# Nanobody design against a YutG/PgpA domain-containing protein

This site on the YutG/PgpA domain-containing protein poses a problem of mixed chemistry. A helix presents leucine, methionine and tyrosine among polar glutamines, while nearby stretches expose backbone and glutamates. A binder has to cover the greasy surface without leaving the polar groups buried and unpaired.

Target sequence: MKDKDSMDLLEKTARKWLHERGVEIEDIAQLVMYLQQKYHPDLELKECVYNVERVLTKREVQNAILTGIQLDILAEKKMLEQPLQSIIEVDEGLYGVDEILAFSIVNVYGSIGFTNYGYIDKQKPGILERLNDKSSGACHTFLDDIVGAIAAAASSRLAHRAEHAE

Starting nanobody: QVQLVESGGGLVQAGGSLRLSCAASGSDLSKFLTGWYRQAPGKQRELVAAIFSNGSINYADSVKGRFTLSRDNAKNTVYLQMNSLKPEDTAVYYCNVFSDRSYWGQGTQVTVSS

Co-folded model of the target and the binder:
């Protein structure tokens, strides 16, 4: 096993692919702030970033990121077989697998994450508005849901730590 | 050091309009989550409208279609245009920027009479 100071390949790849798809850690941290500021008026950006980064260390999260981003990329390049190509490319309403993948991220931190995920998935705040813009020709069917789920999971993690610290 | 100066509050009849302004110094509002919150007496402070660094704007459901948030990056100022005001909108309105932490203005009173 590699030492603890060395980020493993799966985590490094997940972070790299998020960045290459135009999603920075601070974009996600702003979503955490949006979700949590009401409950934590003294919340600092570094706490939001810290919790996002802790979510990214989880194997389930890393697998979801790699899977979803890879499918988005293949759809953009028209490299999926039909009918899956058309389904993912247009983000067909009855597909739902992207949301199930996102739930695998949210579920790591329990039921309050599902409420936060549902809220920001409907509202599409911040970076999620750009990712949901279908006019660009980019495919973000999975990335939109994944980023929202990471923010929701990090928000749940932050809330749990505050309760424990009491 | 970050300073936020709100202006534009006052007394207005129901159905009227007000425009709130928040001028910032010590922080570039275009880089951070910025917005307006309000607090009525005895109630919890609530989000009214927020603008993200990328320009995305989100509104509370209670104000959608009536309030418009905008940002003038050259003046380092955010605005809240409040139309079709209701007595329920009566509150102290606070400007907020979230950089390394939250910074708040002192608030401006908005009172909507019926």

All structures and changes in binding described here are computed, not measured. Numbering is sequential along each chain and follows no antibody scheme.

At the start, binder Phe52 in CDR2 lies against target Gln30, Leu31, Tyr34, Pro125 and Gly126, bridging helix and loop. Binder Leu33 in CDR1 and Phe98 in CDR3 both meet target Met33, and binder Tyr37, Asn96 and Ser102 hydrogen-bond to target Gln37. Each design is built on and compared with the current lead, initially this nanobody.

## Design 1

When introduced into this binder, Phe32 to Tyr and Asn54 to Val greatly improve predicted binding. In CDR2, Asn54 touches target Gly126 and hydrogen-bonds to its backbone; valine gives up that bond but rests on both Gly126 and Ile127. In CDR1, Phe32 has no steady contact, and tyrosine only grazes target Glu26 and Gln30.

Binder Leu33 and the Ser53 backbone gain contacts with target Gln30, while binder Asn58 loses its hydrogen bond to the backbone of target Gln123. Added nonpolar packing may explain the gain, though neither mutation is tested alone. Both enter the current lead.

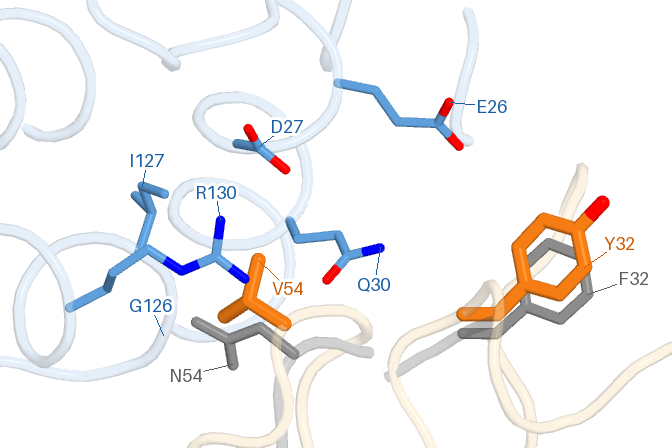
Asn54 to Val and Phe32 to Tyr, with old side chains gray, new ones orange and target residues, including Glu26, Gln30, Gly126 and Ile127, blue. Dashes in these pictures mark polar contacts in a single prediction; the text goes by what most predictions agree on, which may be fewer bonds.

## Design 2

The variant with Ser53 to Asn and Phe98 to Tyr is one to drop, with far worse predicted binding. In the current lead, Ser53 hydrogen-bonds to target Gln30 through both backbone and side chain, and Phe98 nestles among target Met33, Leu43, Glu44, Leu45 and Cys48. The variant cannot be placed reliably. Asparagine may overreach serine's partner, or the tyrosine hydroxyl may be costly to bury.

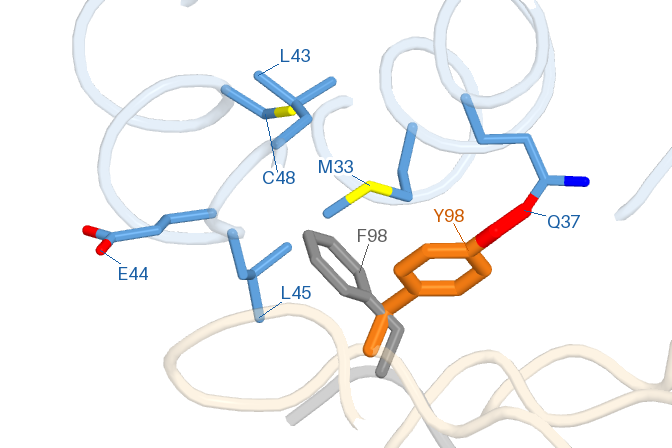
Phe98 to Tyr beside target Met33, Leu43, Leu45 and Cys48.

## Design 3

Once Leu33 to Ser and Ser56 to Lys are made, the binder is expected to bind far more loosely. Leu33 covers target Gln30, Met33 and Tyr34, while Ser56 in CDR2 hydrogen-bonds to target Glu129 and the Gly126 backbone. No trustworthy complex emerges. Lysine could in principle pair with the glutamate, but any attraction apparently fails to offset replacing leucine's bulk or serine's short hydroxyl.

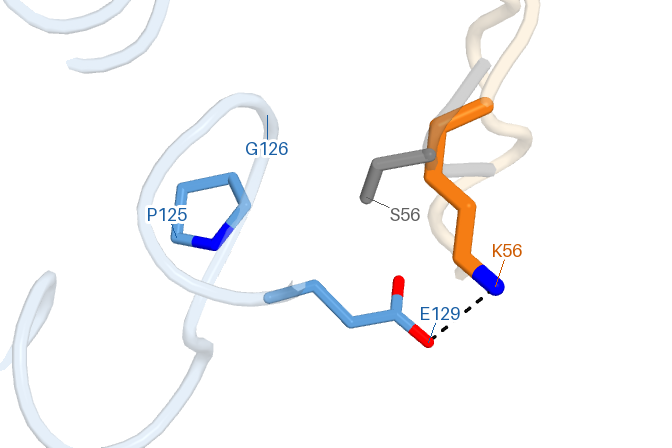
Ser56 to Lys beside target Pro125, Gly126 and Glu129.

## Design 4

In this binder, Ser53 to Tyr with Asp100 to Val sharply reduces computed binding. Ser53 sits close against target Gln30, and Asp100 in CDR3 forms a backbone-to-backbone hydrogen bond with target Leu45. The new contacts are uncertain. A ring may not fit in serine's space, and valine, though it retains the backbone groups, could reshape the loop.

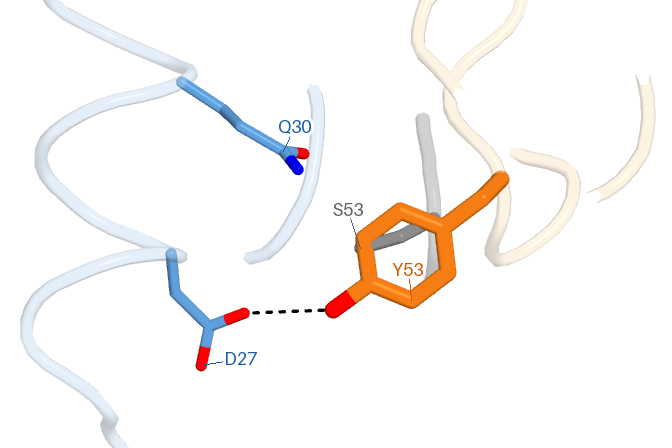
Ser53 to Tyr near target Asp27 and Gln30.

## Design 5

The variant with Ser53 to Ile and Val54 to Leu seems, in the prediction, to bind far less strongly than the current lead. Its position on the target is unresolved. Isoleucine lacks the hydroxyl that bonds to target Gln30, and leucine extends farther than the valine resting on target Gly126 and Ile127. Either a lost polar partner or crowding in CDR2 could be responsible.

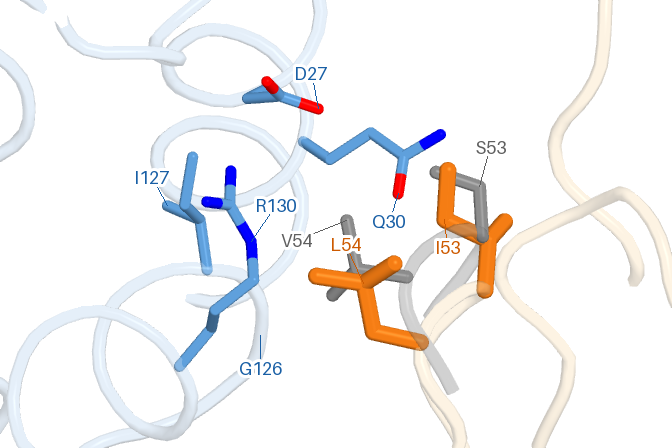
Val54 to Leu and Ser53 to Ile with target Gln30, Gly126 and Ile127.

## Design 6

When introduced together, Phe52 to Tyr and Phe98 to Trp severely impair predicted binding. Phe52 spans the target's helix and its Pro125–Gly126 loop, and Phe98 occupies the patch around target Met33 and Leu45. Both replacements remain aromatic, yet no dependable binding mode results. This suggests that at least one site has little room for an added hydroxyl or a larger ring.

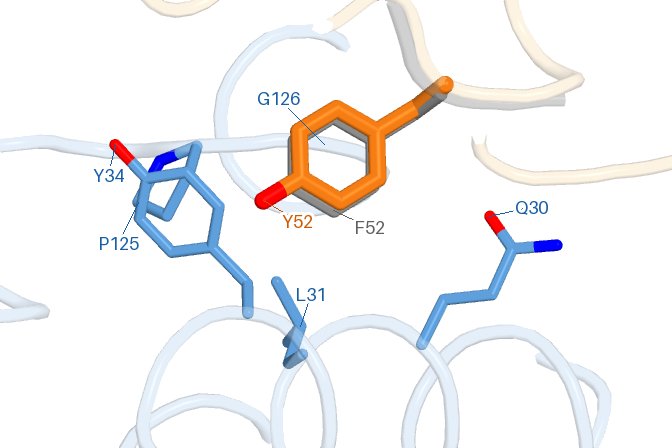
Phe52 to Tyr, overlaid on the earlier pose, with target Leu31, Tyr34 and Pro125.

## Design 7

The variant with Leu33 to His and Arg101 to Trp is set aside, as its modelled binding is far worse. Leu33 lies on the target helix around Met33, and Arg101 in CDR3 leans against target Glu44. Without a credible arrangement for the variant, the cause is conjecture: histidine brings polarity to a greasy contact, and tryptophan removes a positive charge beside an acid.

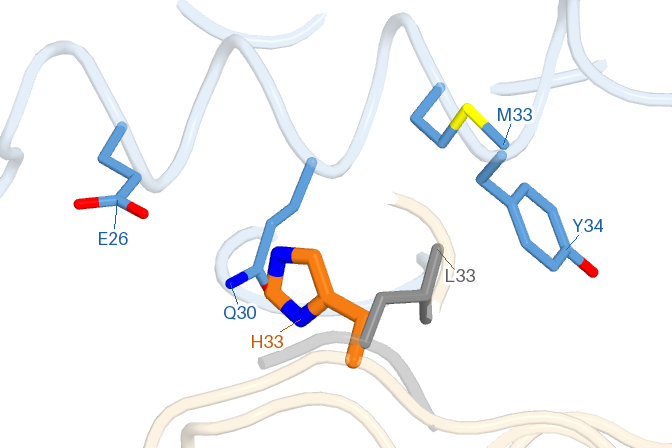
Leu33 to His, overlaid on the earlier pose, with target Gln30, Met33 and Tyr34.

## Design 8

With Leu33 to Ala and Asp100 to Ala in place, the binder is predicted to hold the target much more loosely. It finds no well-defined placement. Alanine probably cannot span target Gln30, Met33 and Tyr34 as leucine does. Asp100 meets target Leu45 through backbone alone, but its side chain might help shape CDR3, so either mutation could contribute.

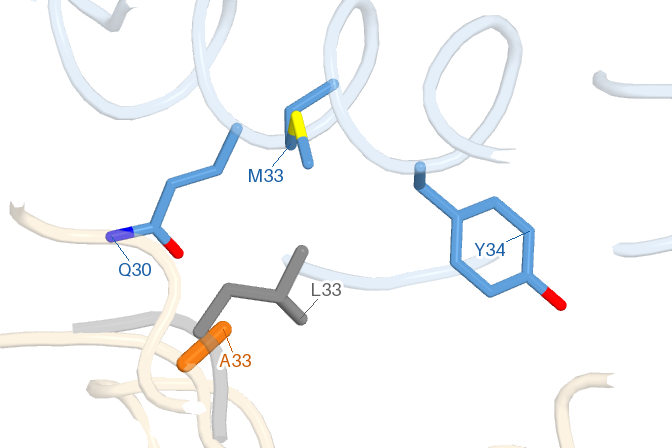
Leu33 to Ala, overlaid on the earlier pose, with target Gln30, Met33 and Tyr34.

## Design 9

In this binder, Ile57 to Leu with Ser102 to Ala reduces predicted binding. Position 57 in CDR2 only brushes target Glu129 with either side chain. In CDR3, alanine loses serine's hydrogen bond to target Gln37 and merely skims target Pro41 and Leu43.

Binder Asn96 also loses its bond to target Gln37, and binder Asn58 and Phe98 leave target Pro125 and Glu44, respectively. New contacts from binder Lys31, Tyr32 and Phe98 to target Gln30, Leu45 and Gln37, in that order, apparently do not compensate. Leaving position 102 without a hydrogen bond may be the cost. Design 1 remains the current lead.

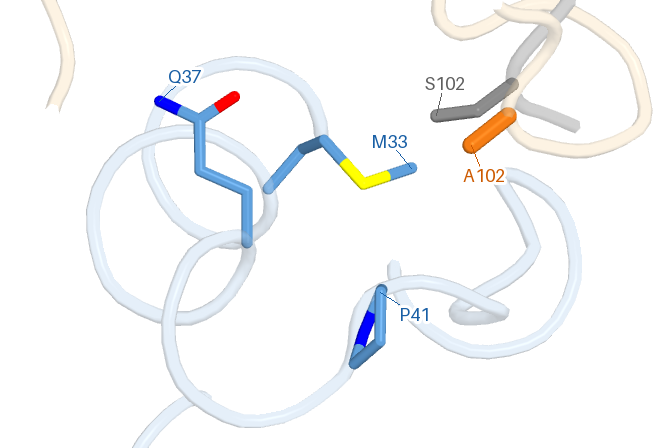
Ser102 to Ala near target Met33, Gln37 and Pro41.

## Design 10

The variant with Asn58 to Glu and Ser102 to Thr is a keeper, predicted to bind better. In CDR2, Glu58 retains asparagine's packing against target Tyr34 and Pro125, and also touches and hydrogen-bonds to target Gln123. Thr102 trades serine's bond to target Gln37 for backbone and side-chain bonds to target Glu44.

The binder's Lys31 backbone gains a bond to target Gln30, and binder Phe98 exchanges target Glu44 for Gln37. Binder Leu47 loses contact with target Tyr34, and binder Asn96 its bond to target Gln37. The new polar contacts plausibly outweigh these losses, although the credit cannot be divided. Both mutations join the current lead.

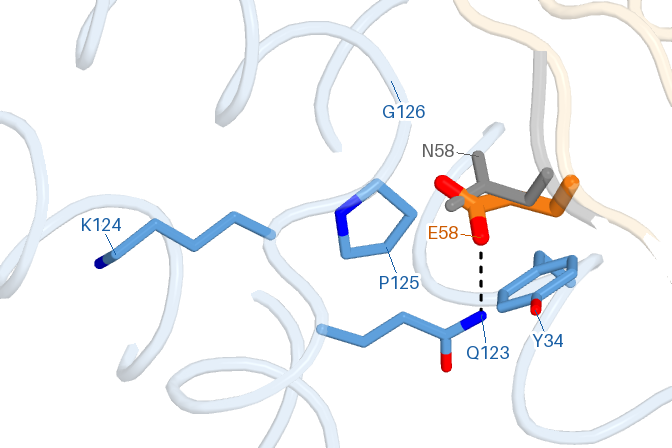
Asn58 to Glu beside target Tyr34, Gln123 and Pro125.

## Design 11

When introduced into the current lead, Leu33 to Pro and Phe98 to Tyr greatly weaken computed binding. Both original residues touch target Met33, with Phe98 now also against target Gln37. The variant's geometry is unreliable. Proline removes a backbone hydrogen-bond donor and may distort CDR1. Tyr98 appears in a second unfavorable pair, but again is not isolated.

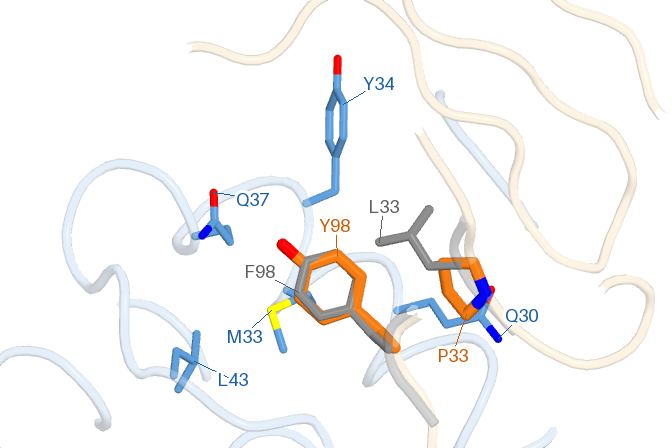
Phe98 to Tyr and Leu33 to Pro, overlaid on the earlier pose, with target Met33, Tyr34 and Gln37.

## Design 12

The variant with Lys31 to Thr and Phe52 to Pro is discarded, with far poorer expected binding. Lys31 in CDR1 bonds to target Gln30 through its backbone, which threonine could also supply. Proline, however, cannot match the reach of Phe52 across target Leu31, Tyr34 and Pro125. Losing that ring seems the likelier cause, though there is no convincing complex to confirm it.

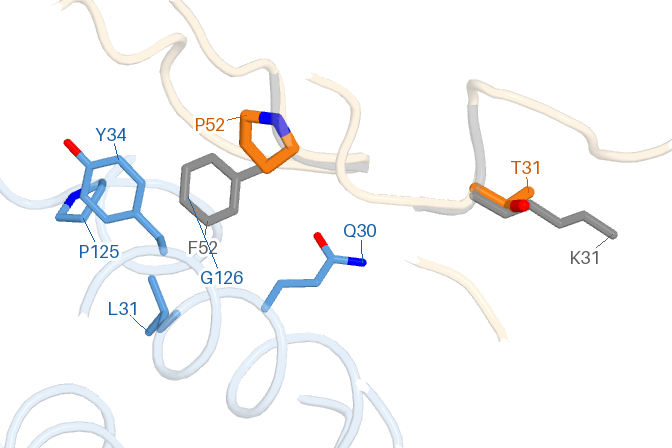
Phe52 to Pro and Lys31 to Thr, overlaid on the earlier pose, with target Gln30, Tyr34 and Pro125.

## Design 13

Once it carries Leu33 to Glu and Ser56 to Arg, the binder is modelled as binding far more loosely. Where it would sit is unclear. Glutamate puts a charge where leucine covers target Met33 and Tyr34, probably making water costly to displace. Arginine complements target Glu129 in charge but may be too long to reproduce serine's bond to the target Gly126 backbone.

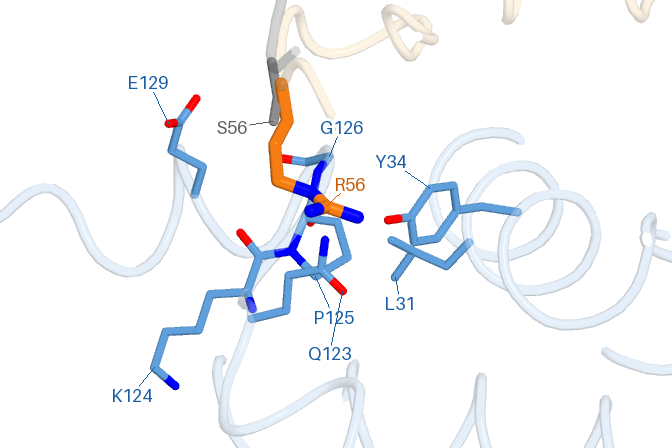
Ser56 to Arg, overlaid on the earlier pose, with target Pro125, Gly126 and Glu129.

## Design 14

In this binder, Val54 to Asp with Phe98 to Leu cuts predicted binding steeply. In the current lead, Val54 rests on target Gly126, Ile127 and Arg130, and Phe98 on target Met33 and Gln37. The replacements cannot be located with confidence. Aspartate may suit the nonpolar contact poorly despite the nearby arginine, and leucine lacks phenylalanine's broad, flat face.

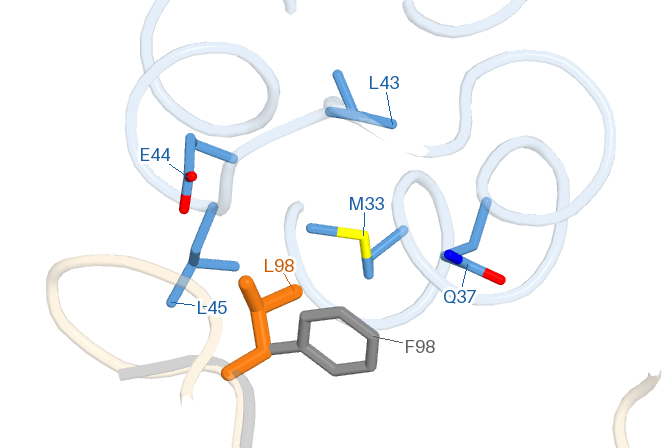
Phe98 to Leu, overlaid on the earlier pose, with target Met33, Gln37 and Leu45.

## Design 15

The variant with Phe52 to Gln and Ser53 to Arg appears, by computation, to bind much less strongly than the current lead. It yields no reliable interface. Glutamine replaces the ring on target Leu31 and Tyr34 with a flexible amide, and arginine is much longer than the serine paired with target Gln30. Both packing and hydrogen bonding may suffer.

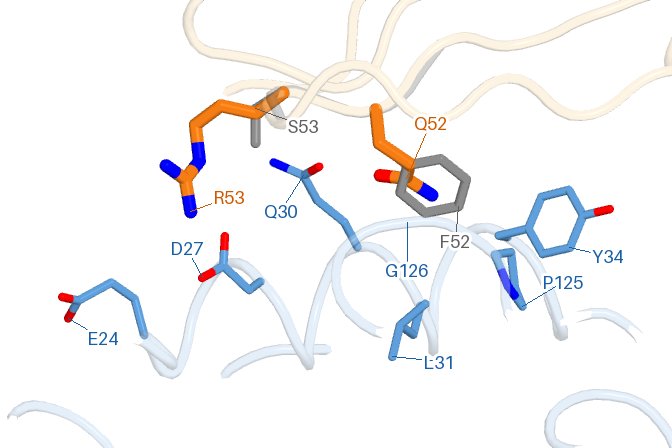
Phe52 to Gln and Ser53 to Arg, overlaid on the earlier pose, with target Asp27, Gln30, Leu31 and Tyr34.

## Design 16

When introduced together, Phe52 to Lys and Ser53 to Thr strongly impair expected binding. The bound arrangement is in doubt. Lysine would bring a charge into the ring's largely nonpolar seat among target Leu31, Tyr34 and Pro125. Threonine keeps a hydroxyl for target Gln30, but this pairing cannot show whether its extra methyl is tolerated.

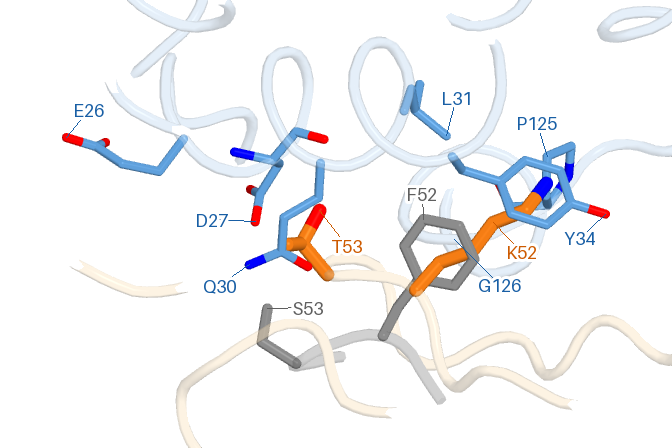
Phe52 to Lys and Ser53 to Thr, overlaid on the earlier pose, with target Gln30, Leu31, Tyr34 and Pro125.

## Design 17

The variant with Leu33 to Arg and Ser56 to Asn is not kept, since its predicted binding is far worse. No firm contacts can be assigned. Arginine may be too long and polar for leucine's place on target Met33 and Tyr34. Asparagine can hydrogen-bond, but perhaps not with the geometry that links serine to both target Gly126 and Glu129.

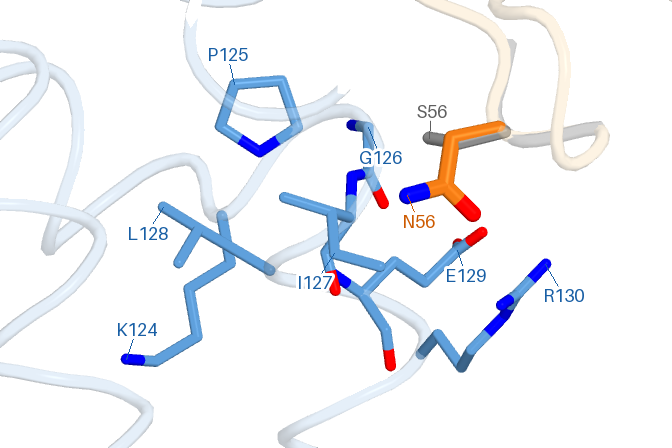
Ser56 to Asn, overlaid on the earlier pose, with target Gly126, Ile127 and Glu129.

## The resulting nanobody

Design 10 is the best overall, carrying Phe32 to Tyr, Asn54 to Val, Asn58 to Glu and Ser102 to Thr. Its predicted binding is far better than that of the start, and its interface is modelled with moderate confidence.

Final sequence: QVQLVESGGGLVQAGGSLRLSCAASGSDLSKYLTGWYRQAPGKQRELVAAIFSVGSIEYADSVKGRFTLSRDNAKNTVYLQMNSLKPEDTAVYYCNVFSDRTYWGQGTQVTVSS

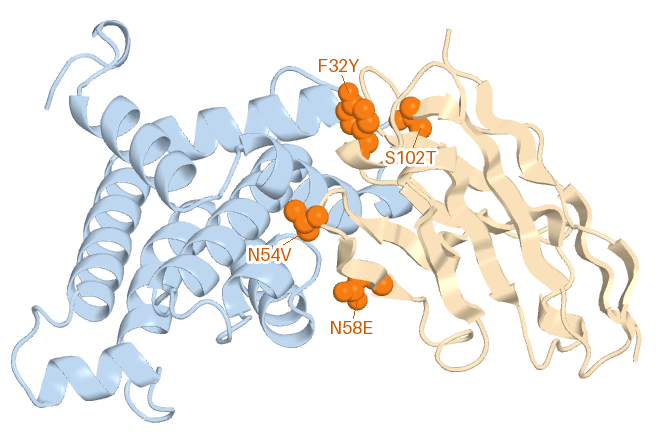
The whole final complex, with the target pale blue, the binder pale orange and side chains that differ from the start as orange spheres.

## What this target wants

The predictions favor a nonpolar core of binder Leu33, Phe52 and Phe98, which together cover target Leu31, Met33, Tyr34 and Pro125. Beside it, they favor small hydroxyl side chains: binder Ser53 for target Gln30, and binder Ser56 for target Gly126 and Glu129. Every design that alters one of these five positions has far worse predicted binding, although each carries two mutations, so no single requirement is established.

The computed gains lie around that core. One comes from a compact nonpolar Val54 against target Ile127, together with Tyr32 at the binder's edge. The other comes from binder Glu58 reaching target Gln123, together with binder Thr102 bonding to target Glu44. The hydrogen bonds to target Gln37 appear replaceable when other polar contacts form.

The predictions argue against shrinking binder Leu33 or making it polar, replacing either core phenylalanine even with another aromatic, and enlarging Ser53 or Ser56. They also give no support to placing a charge at binder position 54 or 56 simply because the target has an opposite charge nearby.